The starting design is a helical minibinder of 72 residues, and the model finds no dependable way to seat it on its target, the regulatory protein ArsR from Thermotogaceae. Every structure and every effect on binding described here is computed, not measured.

The target sequence, which may be one domain of the protein: MKAKNICDINKIHTKKIQKALQNLPSETEINEMSVLFSTLSDQTRLKILYALLSQQLCGCDLAKITLVSKSAVSHQMRILKMTKLVKAKRVGKQVFYSIADEHVKQILLMALSHVREEEK

The starting binder: MSEEEKIYEEYFELFDEAQEAVEELREKNKITDEGLSEFLKMMGALINGDNWEEYLEEVKKFLEAARRALAS

Predicted structure:
């Protein structure tokens, strides 16, 4: 006669699951982060963002740096503004772009630091 | 400018207006999680270039509803 198993799988996981759920970001926050990372996953947009880390630049400068057309840069800048990764400032007839805030800068720096990390 | 580019530019302008309305609604605590999720899905489609034309009428309806909520 087999002895009855004394452990309930639900009982074993309850505390870990409750703690995980307690610390989970809201559905809205998850959706916003998903948009953020989708926006960052494009090579042209990354080149723009890293060029803007040290200085503000106009669209003409960005086109020269990224080697794409001015209209392609304009398209990318609209996406980057929409997702709050860059901001624009008009100075006379020119528009200058910069990184939106310090948190965006830190995300970019941390991502680059991680990629540059050597194993060993 | 091609016809497709003109439609794309119109979509961006509507989306910019919708985003401003959403930001205002969020500040006033007048947008539900479902409303924000709907907006974010439309933004994702625009970012990825996927089926954005299918969302044009939805963006217009969303903007109208958002403006009504702000006026109330």

Each trial makes substitutions in the template, the best binder so far. Target residues are labelled as such, and all others belong to the binder.

## Trial 1: positions 15, 36 and 46

The substitutions are F to A at position 15, L to I at 36 and L to F at 46. The variant scores below the starting design, which remains the template. Neither has a reliable placement, so contacts cannot explain the difference.

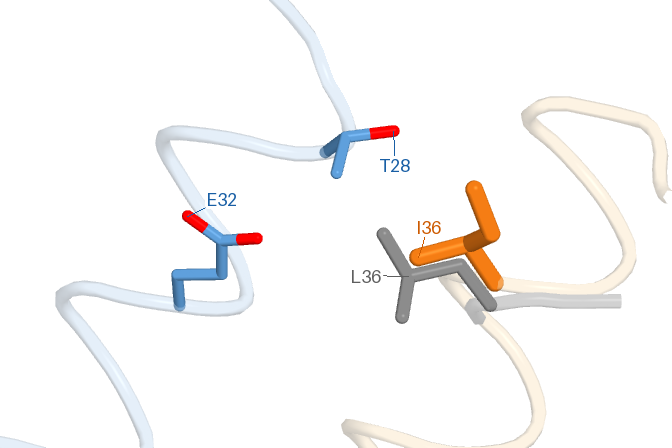
L to I at position 36 near target T28 and E32, with the old side chain in gray, the new one in orange and target residues in blue. Each close-up shows one of several predicted models, with close polar atoms joined by dashes; the description keeps to bonds found in a majority of the models.

## Trial 2: positions 37, 40 and 47

Changing S to N at position 37, L to F at 40 and I to V at 47 makes the design more likely to bind, by the model, and it becomes the template.

The second helix now has a defined seat. N37 hydrogen-bonds to target T28 and N31, F40 lies against target T28, N31 and E32, and V47 rests on target S38, T39 and I79. An amide for polar partners, a broad ring and a compact nonpolar group plausibly anchor the helix together, though their shares cannot be separated.

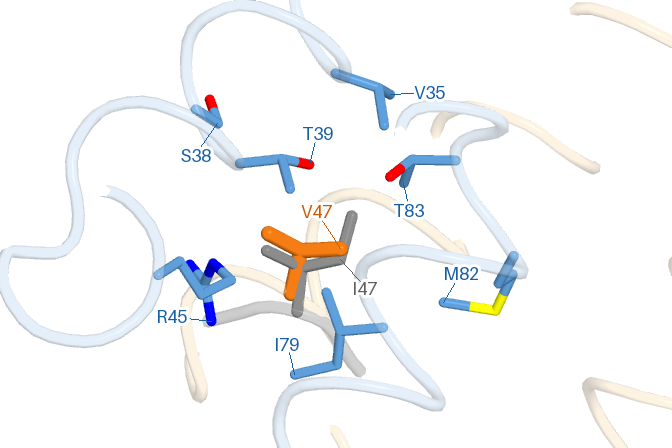
I to V at position 47, with target residues including S38, T39 and I79.

## Trial 3: positions 19 and 33

With Q to W at position 19 and D to L at 33, the design scores below the template and is dropped. Q19 hydrogen-bonds to the backbone of target M82 and D33 grazes target T28, whereas the variant has no trustworthy placement. Trading that bond for a bulky ring may be responsible, but the leucine could also contribute.

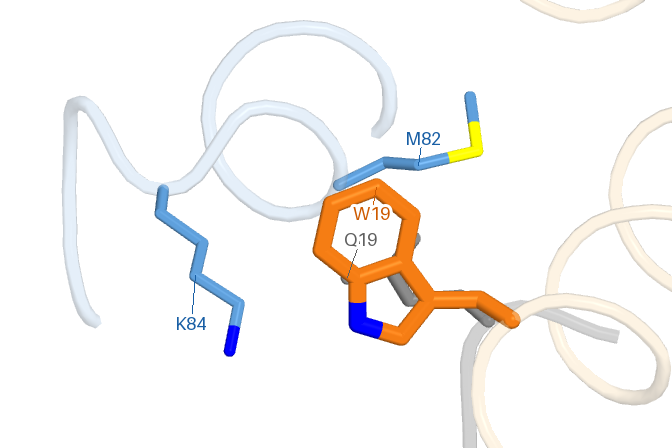
Q to W at position 19, beside target M82 and K84.

## Trial 4: position 19

Q to S at position 19 scores about level with the template, which stays. The shorter serine only brushes target M82 and does not bond to its backbone, so the glutamine's hydrogen bond appears dispensable here.

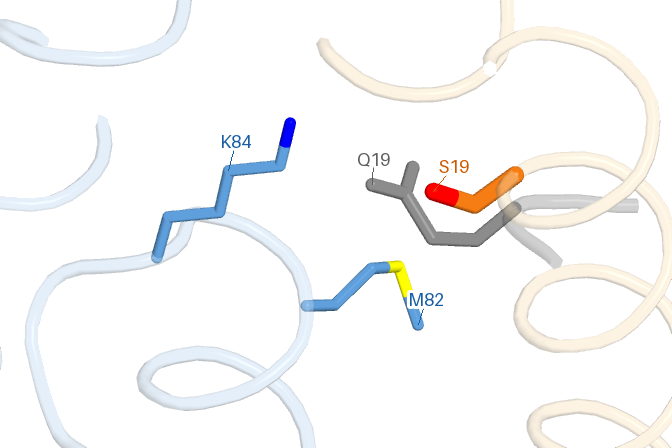
Q to S at position 19, beside target M82 and K84.

## Trial 5: position 26

R to H at position 26 leaves predicted binding about the same and is not kept. The salt bridge to target E32 disappears and histidine finds no lasting partner, while N37 gains packing on target T28. Either the bridge is worth little or the new packing offsets it.

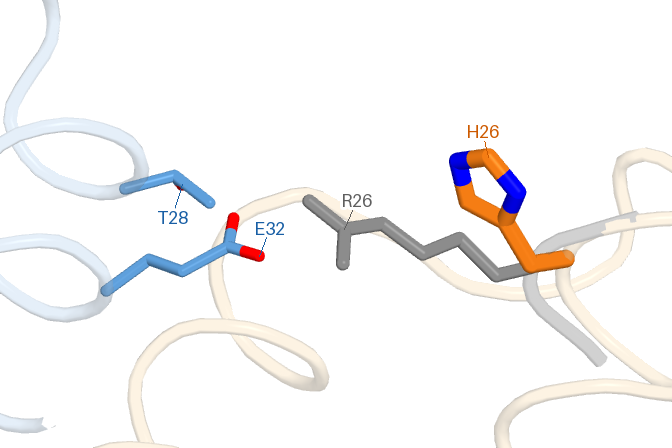
R to H at position 26, with target T28 and E32.

## Trial 6: position 13

After E to A at position 13, the design is about as likely to bind as before, by the model, and the template stands. E13 only skims target R78 and alanine makes no consistent contact, suggesting there is little to lose.

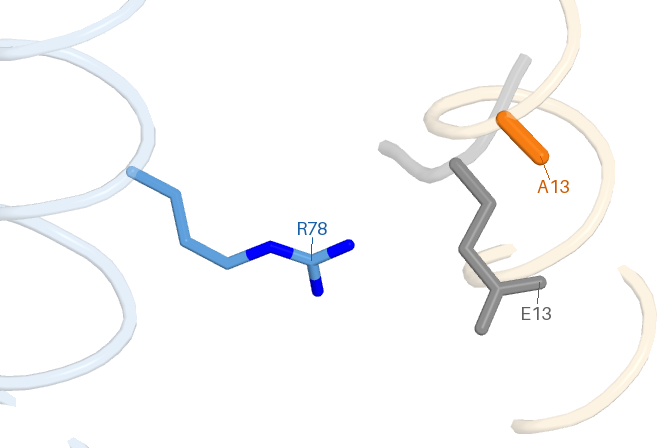
E to A at position 13, near target R78.

## Trial 7: positions 40 and 47

This trial pairs F to Y at position 40 with V to F at 47. It scores far below the template and is discarded. F40 and V47 both pack against the target, and with both enlarged the model can no longer place the binder with confidence. A ring may be too large for the spot at target S38, T39 and I79, or the tyrosine hydroxyl may fit poorly.

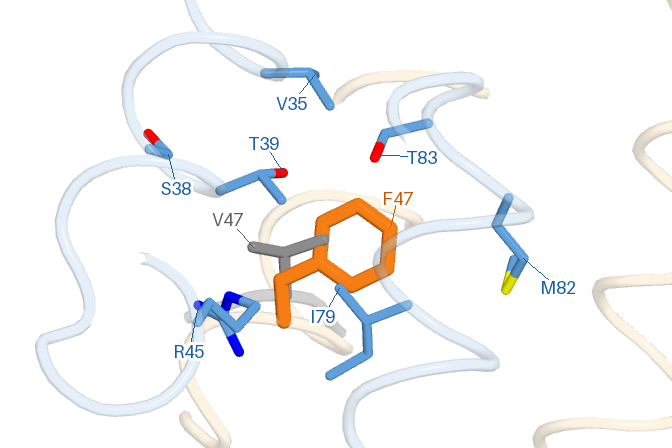
V to F at position 47, with target residues including S38, T39 and I79.

## Trial 8: positions 16 and 44

D to E at position 16 and G to K at 44 give a design predicted to bind more tightly, and both carry forward.

D16 scarcely reaches target R78, but E16, one carbon longer, forms a salt bridge with it and packs against target M82. G44 just grazes target V35, while K44 hydrogen-bonds to target S34 and leans on target S38. Added reach probably helps, although neither substitution is tested alone.

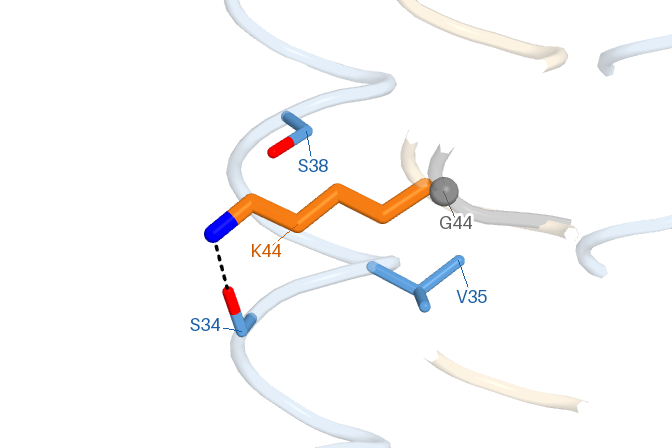
G to K at position 44, with target S34, V35 and S38.

## Trial 9: positions 9, 33 and 47

The substitutions are E to D at position 9, D to N at 33 and V to T at 47. Binding is predicted to be weaker, so the template holds.

Position 9 keeps its salt bridge to target R78, and position 33 stays marginal. T47 retains the backbone hydrogen bond to target R45, but exchanges packing on target S38 and I79 for a hydrogen bond to that serine and packing on target T39. N48 also bonds to target S38. The new polar contacts may not repay the lost nonpolar one, though the other substitutions could matter.

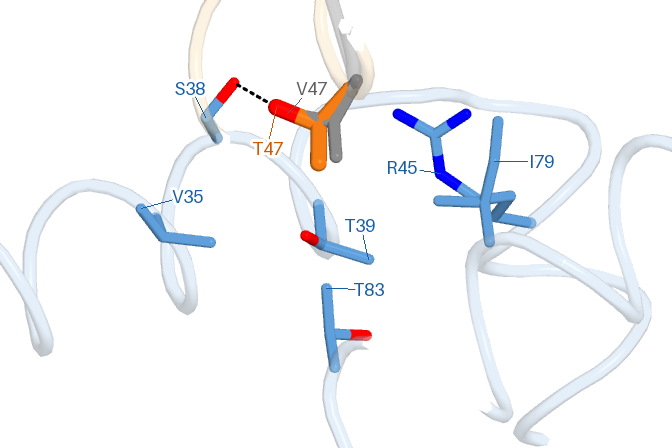
V to T at position 47, with target residues including S38, T39, R45 and I79.

## Trial 10: positions 19, 44 and 47

Combining Q to F at position 19, K to G at 44 and V to I at 47 makes binding less likely, by the model, and none is kept.

F19 packs against target M82 and K84 but cannot make the glutamine's hydrogen bond. Glycine gives up the contacts with target S34 and S38, I47 touches its surroundings only lightly, and E16 loses its packing on target M82. Any of these losses could contribute.

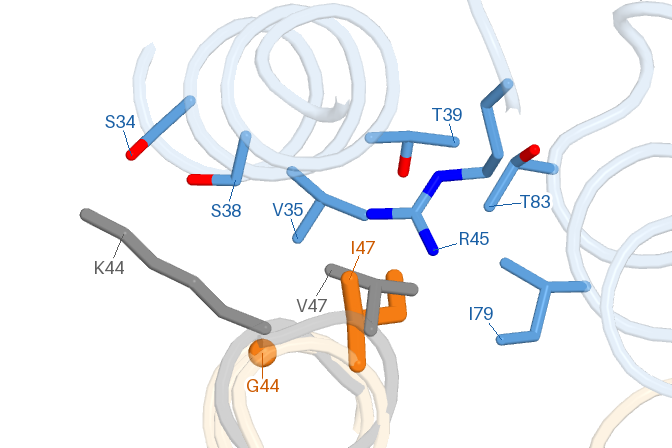
V to I at position 47 and K to G at 44, with target residues including S34, V35, S38 and I79.

## Trial 11: position 12

F to M at position 12 scores above the template and replaces it. F12 contacts target H75, R78, I79 and M82, and methionine keeps only the first two. E23 gains packing on target K84, while Q19 loses its bond to target M82 and K44 its packing on target S38. The contacts do not readily explain the gain, though a flexible side chain may let the helix settle differently.

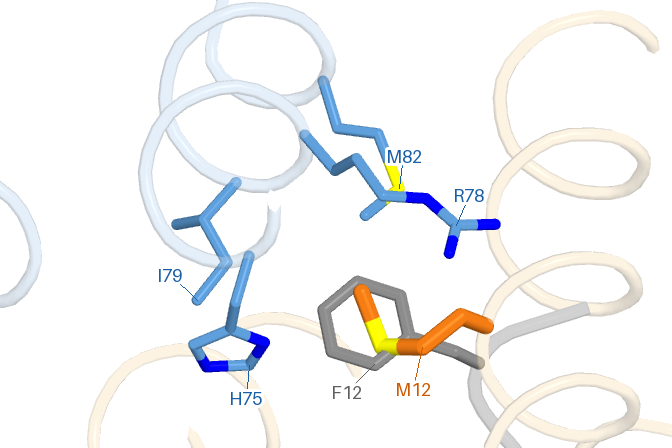
F to M at position 12, with target H75, R78, I79 and M82.

## Trial 12: positions 19 and 61

Q to S at position 19 returns, alongside K to A at 61. The design is predicted to bind more tightly and becomes the template.

By now Q19 only brushes target M82 and K84, whereas S19 packs against that methionine and hydrogen-bonds to its backbone. Position 61, on the third helix, has no stable target contact in either form. Serine is thus the likelier cause, though unproven, and its neutral result in trial 4 suggests that its value depends on its neighbours.

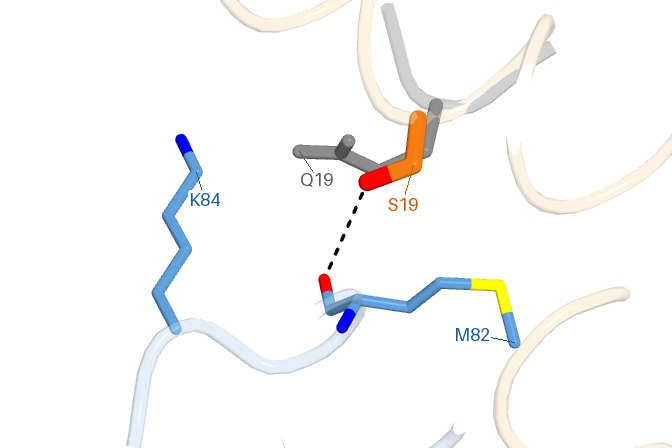
Q to S at position 19, with target M82 and K84.

## Trial 13: positions 16 and 33

With E to W at position 16 and D to L at 33, the design is predicted to bind much more weakly and is set aside. Tryptophan lies against target K81 and M82, but the salt bridge to target R78 is gone, as is the bond from S19 to the target backbone. Position 33 remains peripheral, which points to lost charge and added bulk at 16.

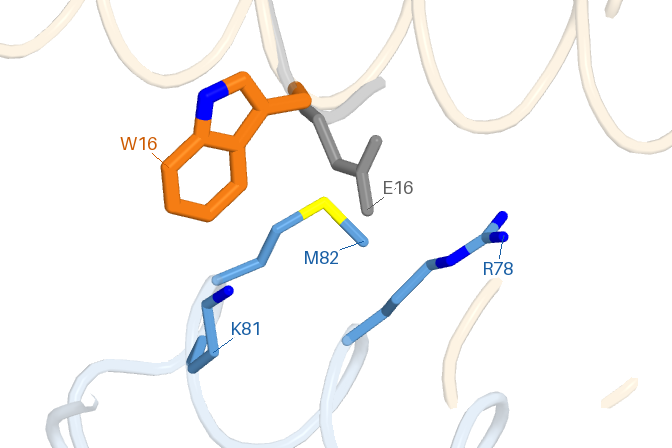
E to W at position 16, with target R78, K81 and M82.

## Trial 14: positions 23 and 43

E to D at position 23 and M to L at 43 make no clear difference to predicted binding, and the template is unchanged. D23 swaps packing on target K84 for a salt bridge. L43 keeps target V35 and M82 and adds target T83, but S19 loses its hydrogen bond. The gains and losses may cancel.

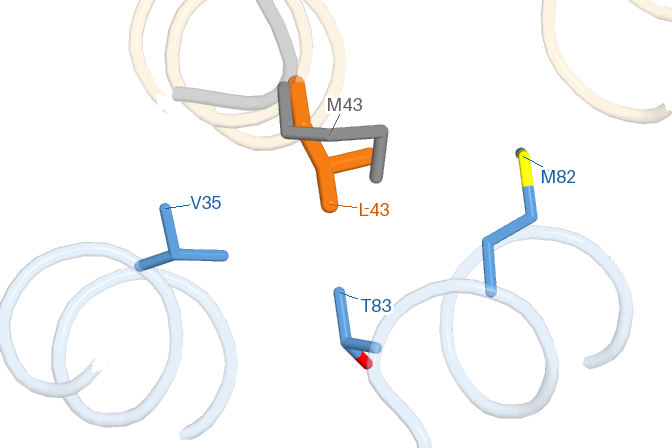
M to L at position 43, with target V35, M82 and T83.

## Trial 15: positions 15, 16 and 47

Together, F to V at position 15, E to N at 16 and V to T at 47 score below the template and are not adopted.

V15 and N16 still touch target M82, but neutral asparagine cannot form the salt bridge to target R78. T47 adds hydrogen bonds to target S38 and R45, while Y8 loses its bond to target H75 and S19 lets go of target M82. A weaker hold by the first helix is one plausible reading.

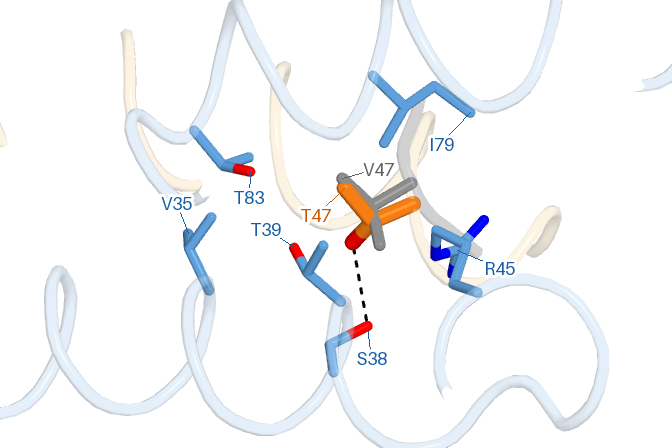
V to T at position 47, near target residues including S38, T39 and R45.

## Trial 16: positions 12 and 33

M to H at position 12 and D to Q at 33 leave the design far less likely to bind, by the model, so the template stays. Histidine keeps target R78 but loses target H75. S19 stops packing on target M82, M43 gains target T83, and position 33 still grazes target T28. A polar ring may suit position 12 poorly, although these modest shifts hardly account for so large a drop.

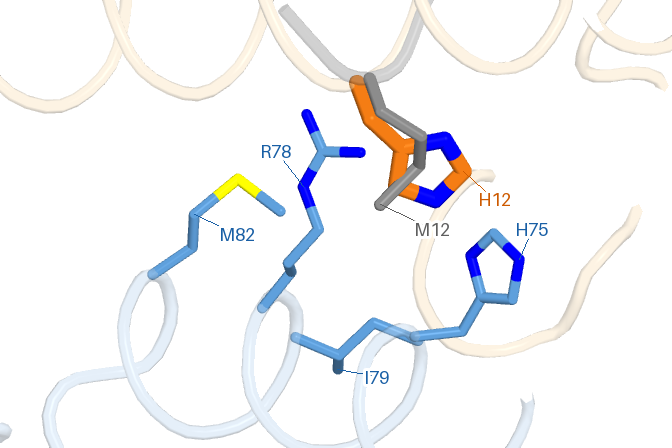
M to H at position 12, with target H75, R78, I79 and M82.

## Trial 17: position 33

D to S at position 33 scores on a par with the template and is not carried forward. Both side chains make only glancing contact with target T28, as expected at the edge of an interface.

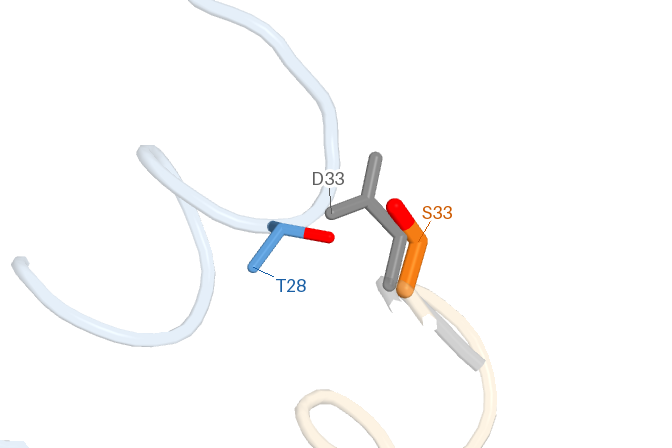
D to S at position 33, near target T28.

## The best design

The template from trial 12 is the best overall. It scores far above the start, and its interface is predicted with confidence. It differs from the start by carrying M12, E16, S19, N37, F40, K44, V47 and A61.

Its sequence: MSEEEKIYEEYMELFEEASEAVEELREKNKITDEGLNEFFKMMKALVNGDNWEEYLEEVKAFLEAARRALAS

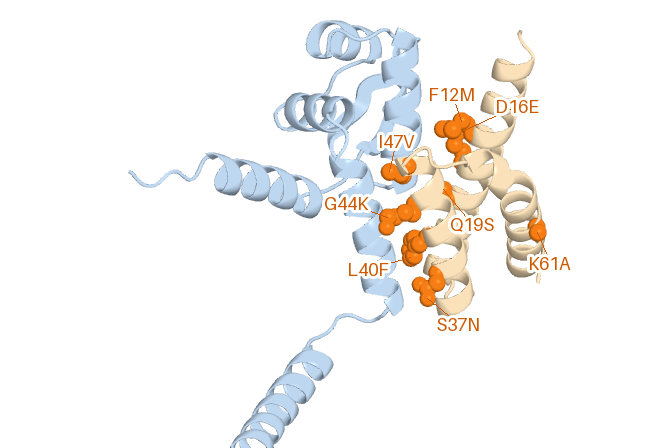
The final complex, with the target in pale blue, the binder in pale orange and side chains that differ from the start as orange spheres.

## What this target wants

The predictions favor two helices meeting around target M82, which F15, E16, S19, M43 and L46 all touch. On the first helix, they favor acidic side chains at 9 and 16 for target R78, with glutamate's reach at 16. They also favor flexible, nonpolar methionine at 12, which joins Y8 on target H75, and, in that setting, a small hydrogen-bonding residue at 19.

On the second helix, the favored set is an amide at 37 for target T28 and N31, phenylalanine at 40 along the same target helix, a long polar side chain at 44 for target S34, and compact valine at 47 against target S38, T39 and I79. The substitutions tried at 13, 23, 26 and 43, and serine at 33, change little.

The predictions argue against histidine at 12, loss of the acid at 16, aromatic rings at 19, tyrosine at 40, and larger or polar residues at 47. Each of these cautions rests on trials with several substitutions, so none is established alone.